# A nanobody against the molybdopterin synthase sulfur carrier subunit

The target was the molybdopterin synthase sulfur carrier subunit from a Thermoprotei archaeon.

Target sequence: MKVKVLLASVFREAAGRKELEEEVPEGFKLADLLHELASRFQGAFNKVLTPSGEVNEDVLLFLNGMSLKKADLELKEGDLIMITSEVVGSR

Starting nanobody, numbered sequentially along the chain: QVQLQESGGGLVQPGGSLRLSCAASGDIAKFDLGGWYRQSPGKQRELVATITVEGNAFHVYSVKGRFTISRENAKNAWYLQMNSLKPEDTGVYYCHAEDGDDQESWGQGTQVTVSS

Co-folded model of the target and the binder:
Amino acid sequence: MKVKVLLASVFREAAGRKELEEEVPEGFKLADLLHELASRFQGAFNKVLTPSGEVNEDVLLFLNGMSLKKADLELKEGDLIMITSEVVGSR
Amino acid sequence: QVQLQESGGGLVQPGGSLRLSCAASGDIAKFDLGGWYRQSPGKQRELVATITVEGNAFHVYSVKGRFTISRENAKNAWYLQMNSLKPEDTGVYYCHAEDGDDQESWGQGTQVTVSS
């Protein structure tokens, strides 16, 4: 299934582009995708989730326009994800 | 260079409404994200809402259902409709633009005060 990831702030710099189109297995969770992106791009992506799996307080993670504090949600076809920094100066 | 100019701030009672406007001018073709940040005294400037040129809007949880960002590409403008205002919404609101080349522009800020 396909999902789209919009990037802003330091995440654009880390990935070198403003958006990603990702093909993921059915049942894949948002946390699984975030771990894969961290492995691929590193940098700011390594700081999206805390070691406990919560969204880091300096990061804003959106799924279909709604901000999330946890990423243990199952992804669905056509999901729109956005990752950005909550505060200025995280660049 | 891009210049951003905010308007629409002011003093309002709790439960009231304000509409902020951001007018962009200059070399804006590369800026694909428009947004609003706010800053309370002693805190960092924080995102409130952002919107793409395609019209995809994102709002932080604390303002969901109360604030709505919108964009008018023909006027190079975006707006923040703020309803059901609370004292914790008090702060300086900055309009923001970002492009894909890690460049950004800020407005000068407009004060929003929610107090009885």
């Amino acid at each position: 299934m396909k999902v789209k990831v919009l990037l802003a702030s330091v995440f654009r710099e880390a990935a070198g582009r403003k958006e990603l189109e990702e093909e993921v297995p059915e049942g894949f969770k948002l946390a699984d995708l975030l771990h894969e992106l961290a492995s691929r791009f590193q940098g700011a992506f390594n700081k999206v989730l805390t070691p406990s799996g919560e969204v880091n307080e300096d990061v804003l993670l959106f799924l279909n326009g709604m901000s999330l504090k946890k990423a243990d949600l199952e992804l669905k076809e056509g999901d729109l994800i956005m990752i950005t920094s909550e505060v200025v100066g995280s660049r | 260079q891009v210049q951003l100019q905010e308007s629409g701030g002011g003093l309002v009672q709790p439960g009231g409404s304000l509409r902020l406007s951001c007018a962009a001018s200059g070399d804006i073709a590369k800026f694909d994200l428009g947004g609003w940040y706010r800053q309370s005294p002693g805190k960092q400037r924080e995102l409130v809402a952002t919107i793409t040129v395609e019209g995809n809007a994102f709002h932080v949880y604390s303002v969901k259902g109360r604030f709505t960002i919108s964009r008018e590409n023909a006027k190079n403008a975006w707006y923040l409709q703020m309803n059901s205002l609370k004292p914790e919404d008090t702060g300086v609101y900055y309009c923001h633009a970002e492009d894909g080349d890690d460049q950004e522009s800020w407005g000068q800020g407009t004060q929003v005060t929610v107090s009885s």

All structures and binding effects here were computed, and experiments might show something different.

## D32T + L33V + E104F

This first design was predicted to hurt binding badly. The binder's Asp32, in CDR1, had formed salt bridges with target Arg12 and Lys18, while Leu33 lay against target Ala8, Arg12 and Met82. Glu104, in CDR3, had touched target Arg91. The variant could not be placed reliably. Losing the charge at 32 was a plausible cause, although the changes were not separated.

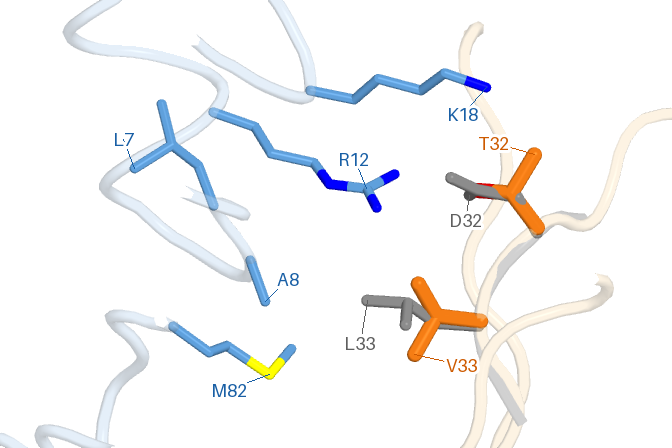
L33V and D32T laid onto the earlier pose near target Arg12, Lys18 and Met82, with old side chains gray, new ones orange and target residues blue. Throughout, dashed lines are the polar contacts of just the one model drawn; the text follows the consensus of the predictions, so the two can differ.

## T50L + F58L

With these CDR2 changes, predicted binding fell steeply, and no convincing complex emerged. Thr50 had rested on target Met82, and Phe58 had covered the target's Leu6, Phe62, Gly65, Leu80 and Met82. Leucine, though hydrophobic, may have lacked the broad face needed for that patch.

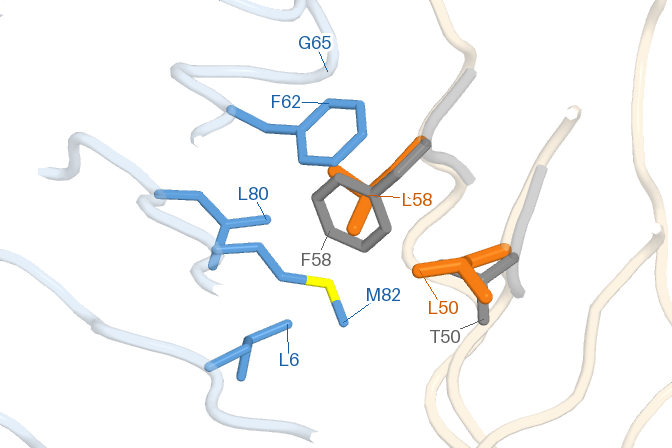
F58L and T50L beside target Leu6, Phe62, Gly65, Leu80 and Met82.

## A57R + D102W + E104H

This variant was predicted to bind more tightly than the starting nanobody. Asp102, in CDR3, had sat close to the like charge of target Glu13. Tryptophan removed that presumed repulsion and lay against the target's helical Arg12 and Glu13. His104 met target Ser9 and Val88, while Arg57, like the alanine, only grazed target Gly65.

Elsewhere, binder His59 gained backbone hydrogen bonds with target Gly65 and Ser67, and framework Leu47 reached target Phe62, although binder Arg45 lost its backbone bond to target Val88. The changes shared the credit, and this design became the parent sequence.

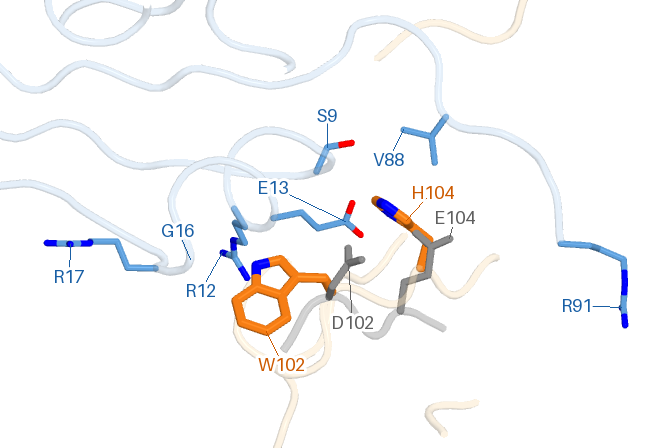
D102W and E104H with target Ser9, Arg12, Glu13, Val88 and Arg91.

## D32E + H104W

Here the expected affinity dropped sharply. Glu32 kept the salt bridges to target Arg12 and Lys18, and Trp104 stayed on target Val88 while trading Ser9 for Arg91. The binder's Glu98, however, no longer leaned on target Ala8 and Arg12. Either larger side chain might have disturbed the fit.

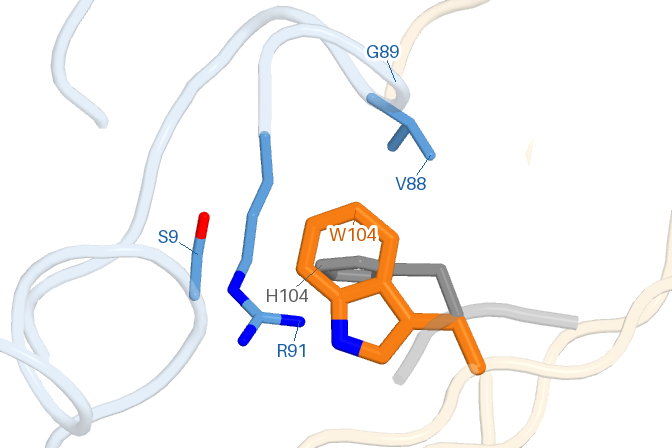
H104W among target Ser9, Val88, Gly89 and Arg91.

## N56D + F58L + W102L

Incorporating these changes greatly reduced predicted affinity and left the binding mode unresolved. They put a charge where Asn56 had touched target Leu80, removed the ring at 58 again, and shrank the residue lying on target Arg12 and Glu13. The changes facing the hydrophobic patch seemed the likelier culprits.

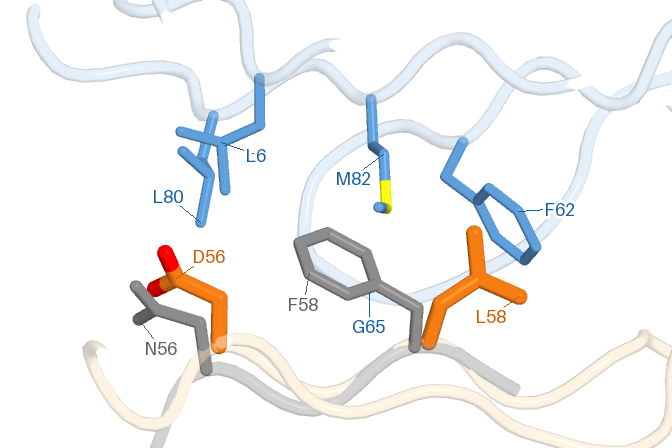
F58L and N56D laid onto the earlier pose near target Leu6, Phe62, Leu80 and Met82.

## D32R

This single change was severely damaging to modelled binding, and no dependable pose remained. It replaced the acid that paired with target Arg12 and Lys18 with a positive side chain, presumably turning attraction into repulsion.

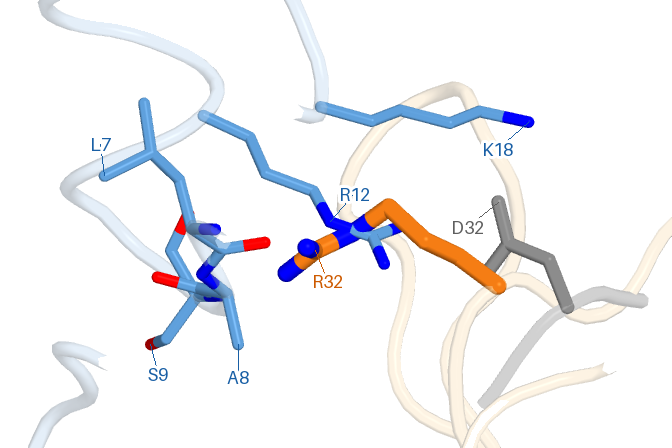
D32R laid onto the earlier pose beside target Arg12 and Lys18.

## D32K

With lysine at the same position, predicted binding also went far down, again without a credible complex. Lysine is slimmer than arginine but just as positive, which suggested that target Arg12 and Lys18 would not accept a basic partner in place of Asp32.

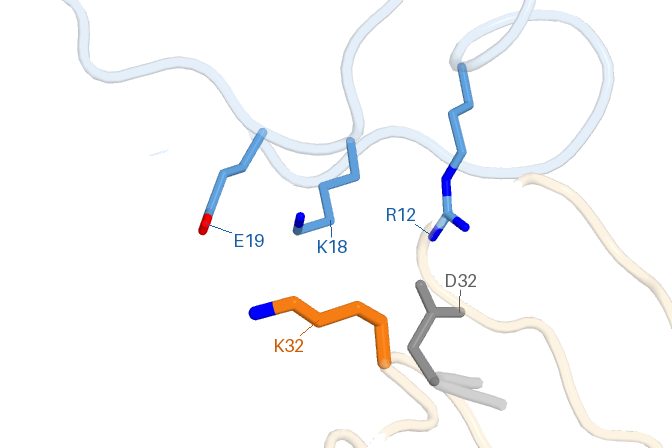
D32K with target Arg12, Lys18 and Glu19.

## E98G

Taken alone, the E98G variant was predicted to bind less tightly than the parent sequence. Glu98, in CDR3, had lain against target Ala8 and Arg12 and hydrogen-bonded to the backbone of Ser9. Glycine made no lasting contact, and the nanobody shifted. Binder Glu54 picked up target Lys18 as Asp32 let go of it, and framework Tyr37 left target Val88. The glutamate apparently helped hold the binder in register.

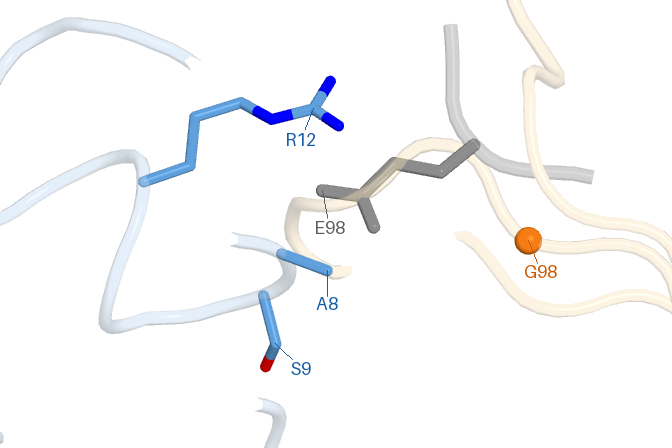
E98G next to target Ala8, Ser9 and Arg12.

## G100N

With this CDR3 change, the expected affinity increased. Gly100 had only brushed target Lys18, whereas asparagine hydrogen-bonded to it. A short polar side chain seemed well suited to this basic surface. Asn100 was carried into the parent sequence.

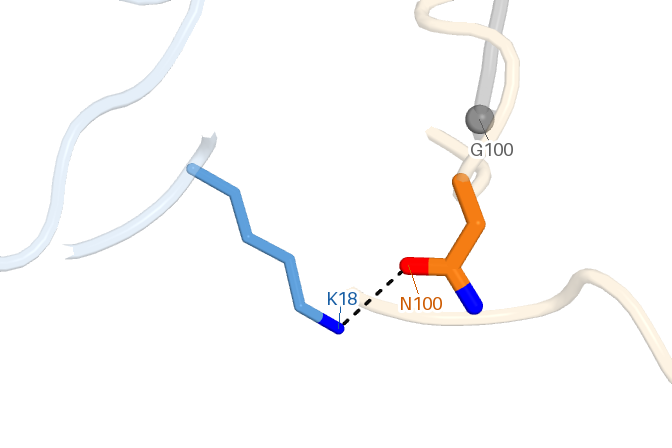
G100N beside target Lys18.

## T50D + R57K + N100Q

Incorporating this set cut predicted affinity heavily. Asp50 still touched target Met82, but placed a charge against a nonpolar side chain, and binder Leu33 lost its hold on that methionine. Gln100 gave up the hydrogen bond to target Lys18, while Lys57 remained peripheral. The changes at 50 and 100 were both plausible causes.

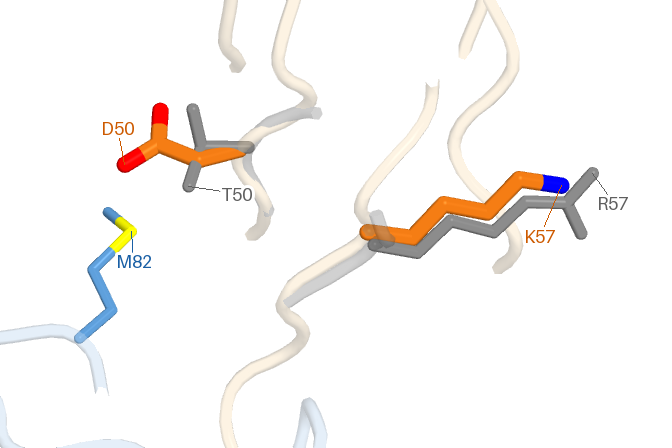
T50D and R57K near target Met82.

## F58L + H59T + E98D

This combination did great harm to computed binding, and the nanobody found no trustworthy position. Besides removing the ring from the target's hydrophobic patch, it replaced His59, whose backbone paired with target Gly65 and Ser67. It also shortened Glu98, which in the parent sequence reached the backbone of target Ser9 and formed a salt bridge with Arg12. The blame could not be divided.

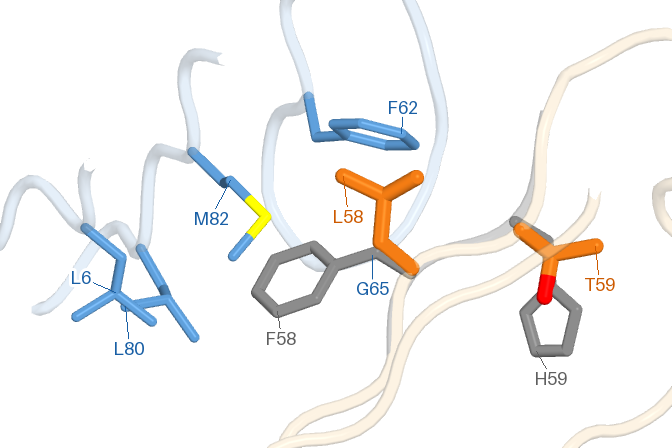
F58L and H59T laid onto the earlier pose near target Phe62, Gly65 and Met82.

## F31I + W102V

When these changes were made, predicted binding went up. Neither residue at 31, in CDR1, engaged the target steadily. Val102 kept tryptophan's contacts with target Arg12 and Glu13 and exchanged Gly16 for Ser9, so a large ring appeared unnecessary there. Binder Glu54 gained a salt bridge to target Lys18, although Gln44, Val60 and Glu98 lost some packing. Neither change was tested alone, and both entered the parent sequence.

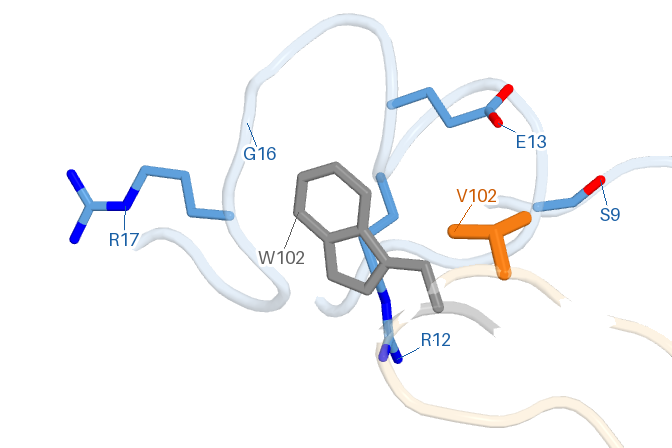
W102V among target Ser9, Arg12, Glu13 and Gly16.

## T52L + F58L

This variant was expected to bind far more weakly than the parent sequence, but it kept a pose that could be inspected. Leu58 still touched target Phe62, Gly65 and Met82, yet no longer reached Leu6 or Leu80. Binder Asn56 also slipped off target Leu80. Leu52 met target Met82, where threonine had only skimmed Leu6, but that apparently did not compensate for the reduced coverage.

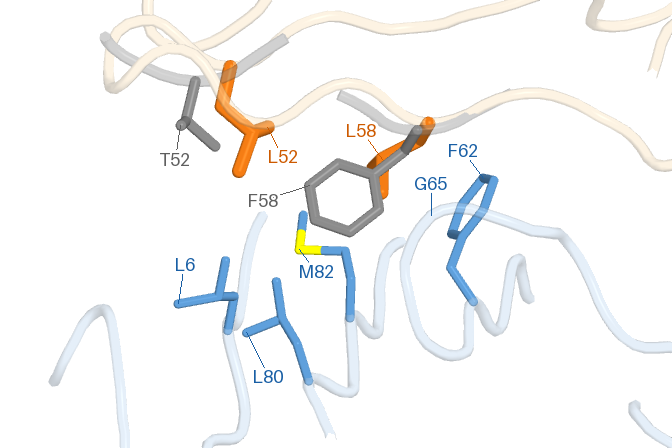
F58L and T52L against target Leu6, Phe62, Leu80 and Met82.

## F58L + D99Q

With this pair, modelled affinity decreased drastically and the pose became uncertain. Asp99, in CDR3, had been only marginally in touch with target Arg12, so suspicion fell mainly on losing Phe58 from the hydrophobic patch.

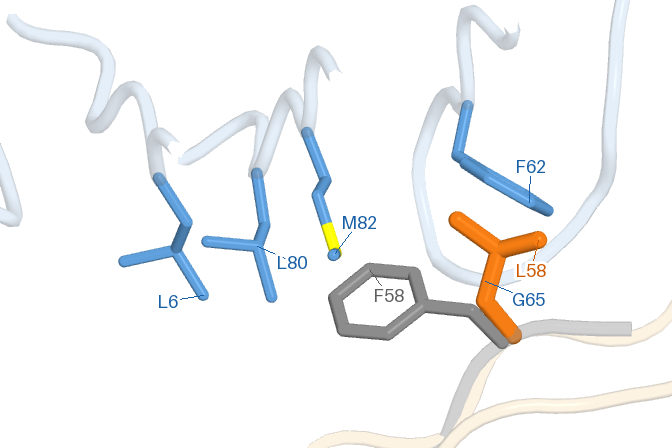
F58L laid onto the earlier pose with target Leu6, Phe62, Gly65, Leu80 and Met82.

## N56L + R57T + Q103R

Incorporating these changes left predicted affinity about the same. Leu56 sat on target Leu80 as asparagine had, Thr57 still only grazed target Gly65, and position 103 remained free of steady contacts. These sites seemed fairly tolerant, but the parent sequence was kept.

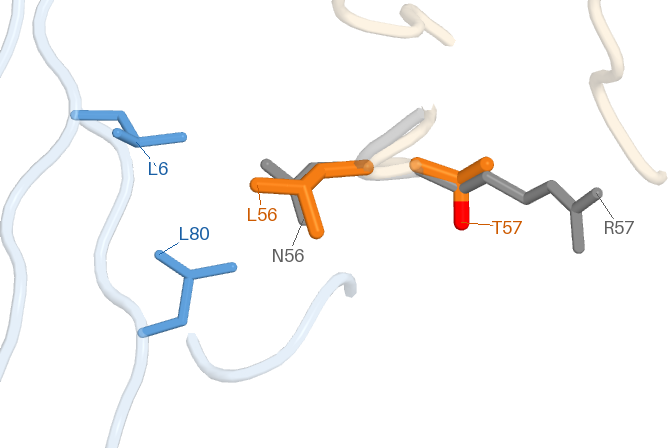
N56L and R57T near target Leu6 and Leu80.

## F58Y + D99E

This conservative pair was predicted to weaken binding greatly. Tyr58 touched the same target residues as phenylalanine, and Glu99 stayed at the fringe of target Arg12, though binder Glu54 lost its salt bridge to target Lys18. The contacts hardly explained so large a loss. The tyrosine hydroxyl may have been unwelcome in a nonpolar site.

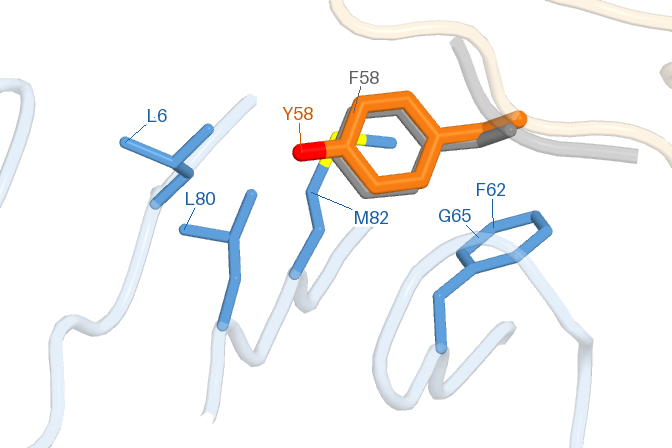
F58Y over target Leu6, Phe62, Gly65, Leu80 and Met82.

## A29D + N100T + D101Q

With these changes, computed binding stayed roughly where it was. In the parent sequence, Asn100 now hydrogen-bonded to target Arg12, and Thr100 reached the same residue through a backbone bond. Positions 29 and 101 made no stable contact before or after. None of the changes was retained.

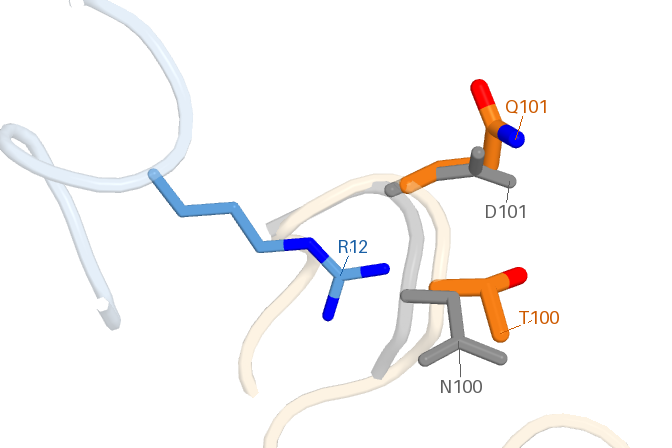
N100T and D101Q near target Arg12.

## D99S + N100D

This variant was expected to bind about as tightly as the parent sequence. Asp100 made a backbone hydrogen bond with target Arg12 and salt bridges with Arg12 and Lys18, while Ser99 remained marginal. Moving the acid along the loop may simply have preserved the charge balance, and the parent sequence stood.

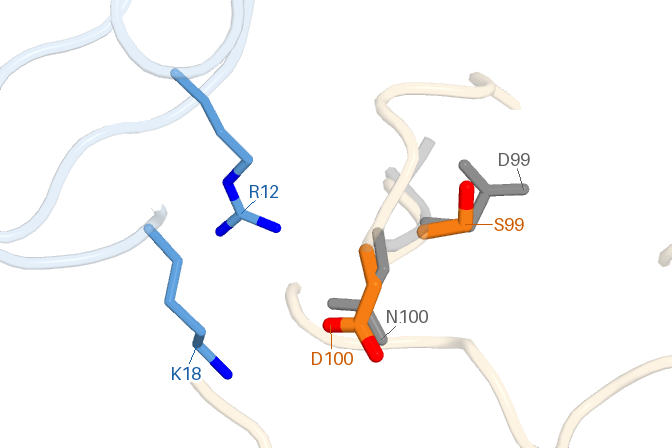
N100D and D99S beside target Arg12 and Lys18.

## The final design and what the target wanted

The best design was the one produced by F31I + W102V. It differed from the start by F31I + A57R + G100N + D102V + E104H, and was predicted to bind far better, with a confidently modelled interface.

Final sequence: QVQLQESGGGLVQPGGSLRLSCAASGDIAKIDLGGWYRQSPGKQRELVATITVEGNRFHVYSVKGRFTISRENAKNAWYLQMNSLKPEDTGVYYCHAEDNDVQHSWGQGTQVTVSS

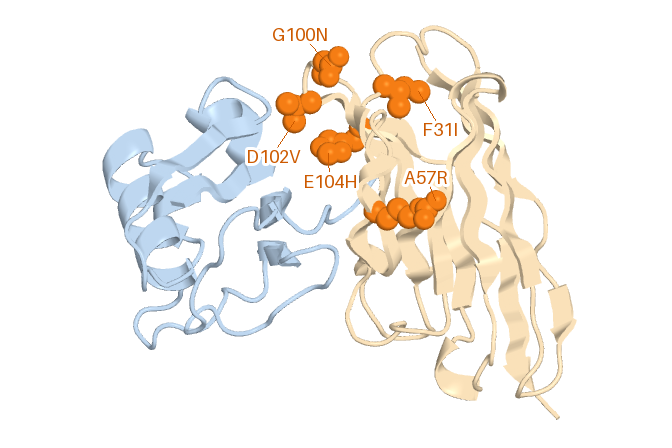
The whole final complex, with the target pale blue, the binder pale orange and side chains that differ from the start as orange spheres.

The predictions favored phenylalanine at binder position 58, covering the hydrophobic patch around target Leu6, Phe62, Leu80 and Met82, with Leu33, Leu47, Thr50 and Asn56 around it. Every design with leucine or tyrosine at 58 fared much worse, as did those with leucine or aspartate at 50, though always alongside other changes. Nearby, the backbone of binder His59 paired with target Gly65 and Ser67, and framework Tyr61 and Lys64 lay on target Met66.

Opposite target Arg12 and Lys18, the predictions favored acidic and short polar groups: Asp32, Glu54, and asparagine at 100, where threonine or aspartate also appeared acceptable. Glu98 was worth keeping for its reach to the backbone of target Ser9, and position 102, facing target Glu13, seemed to prefer an uncharged, nonpolar residue such as valine to an acid. The clearest things to avoid were a positive charge at 32 and removal of the side chain at 98.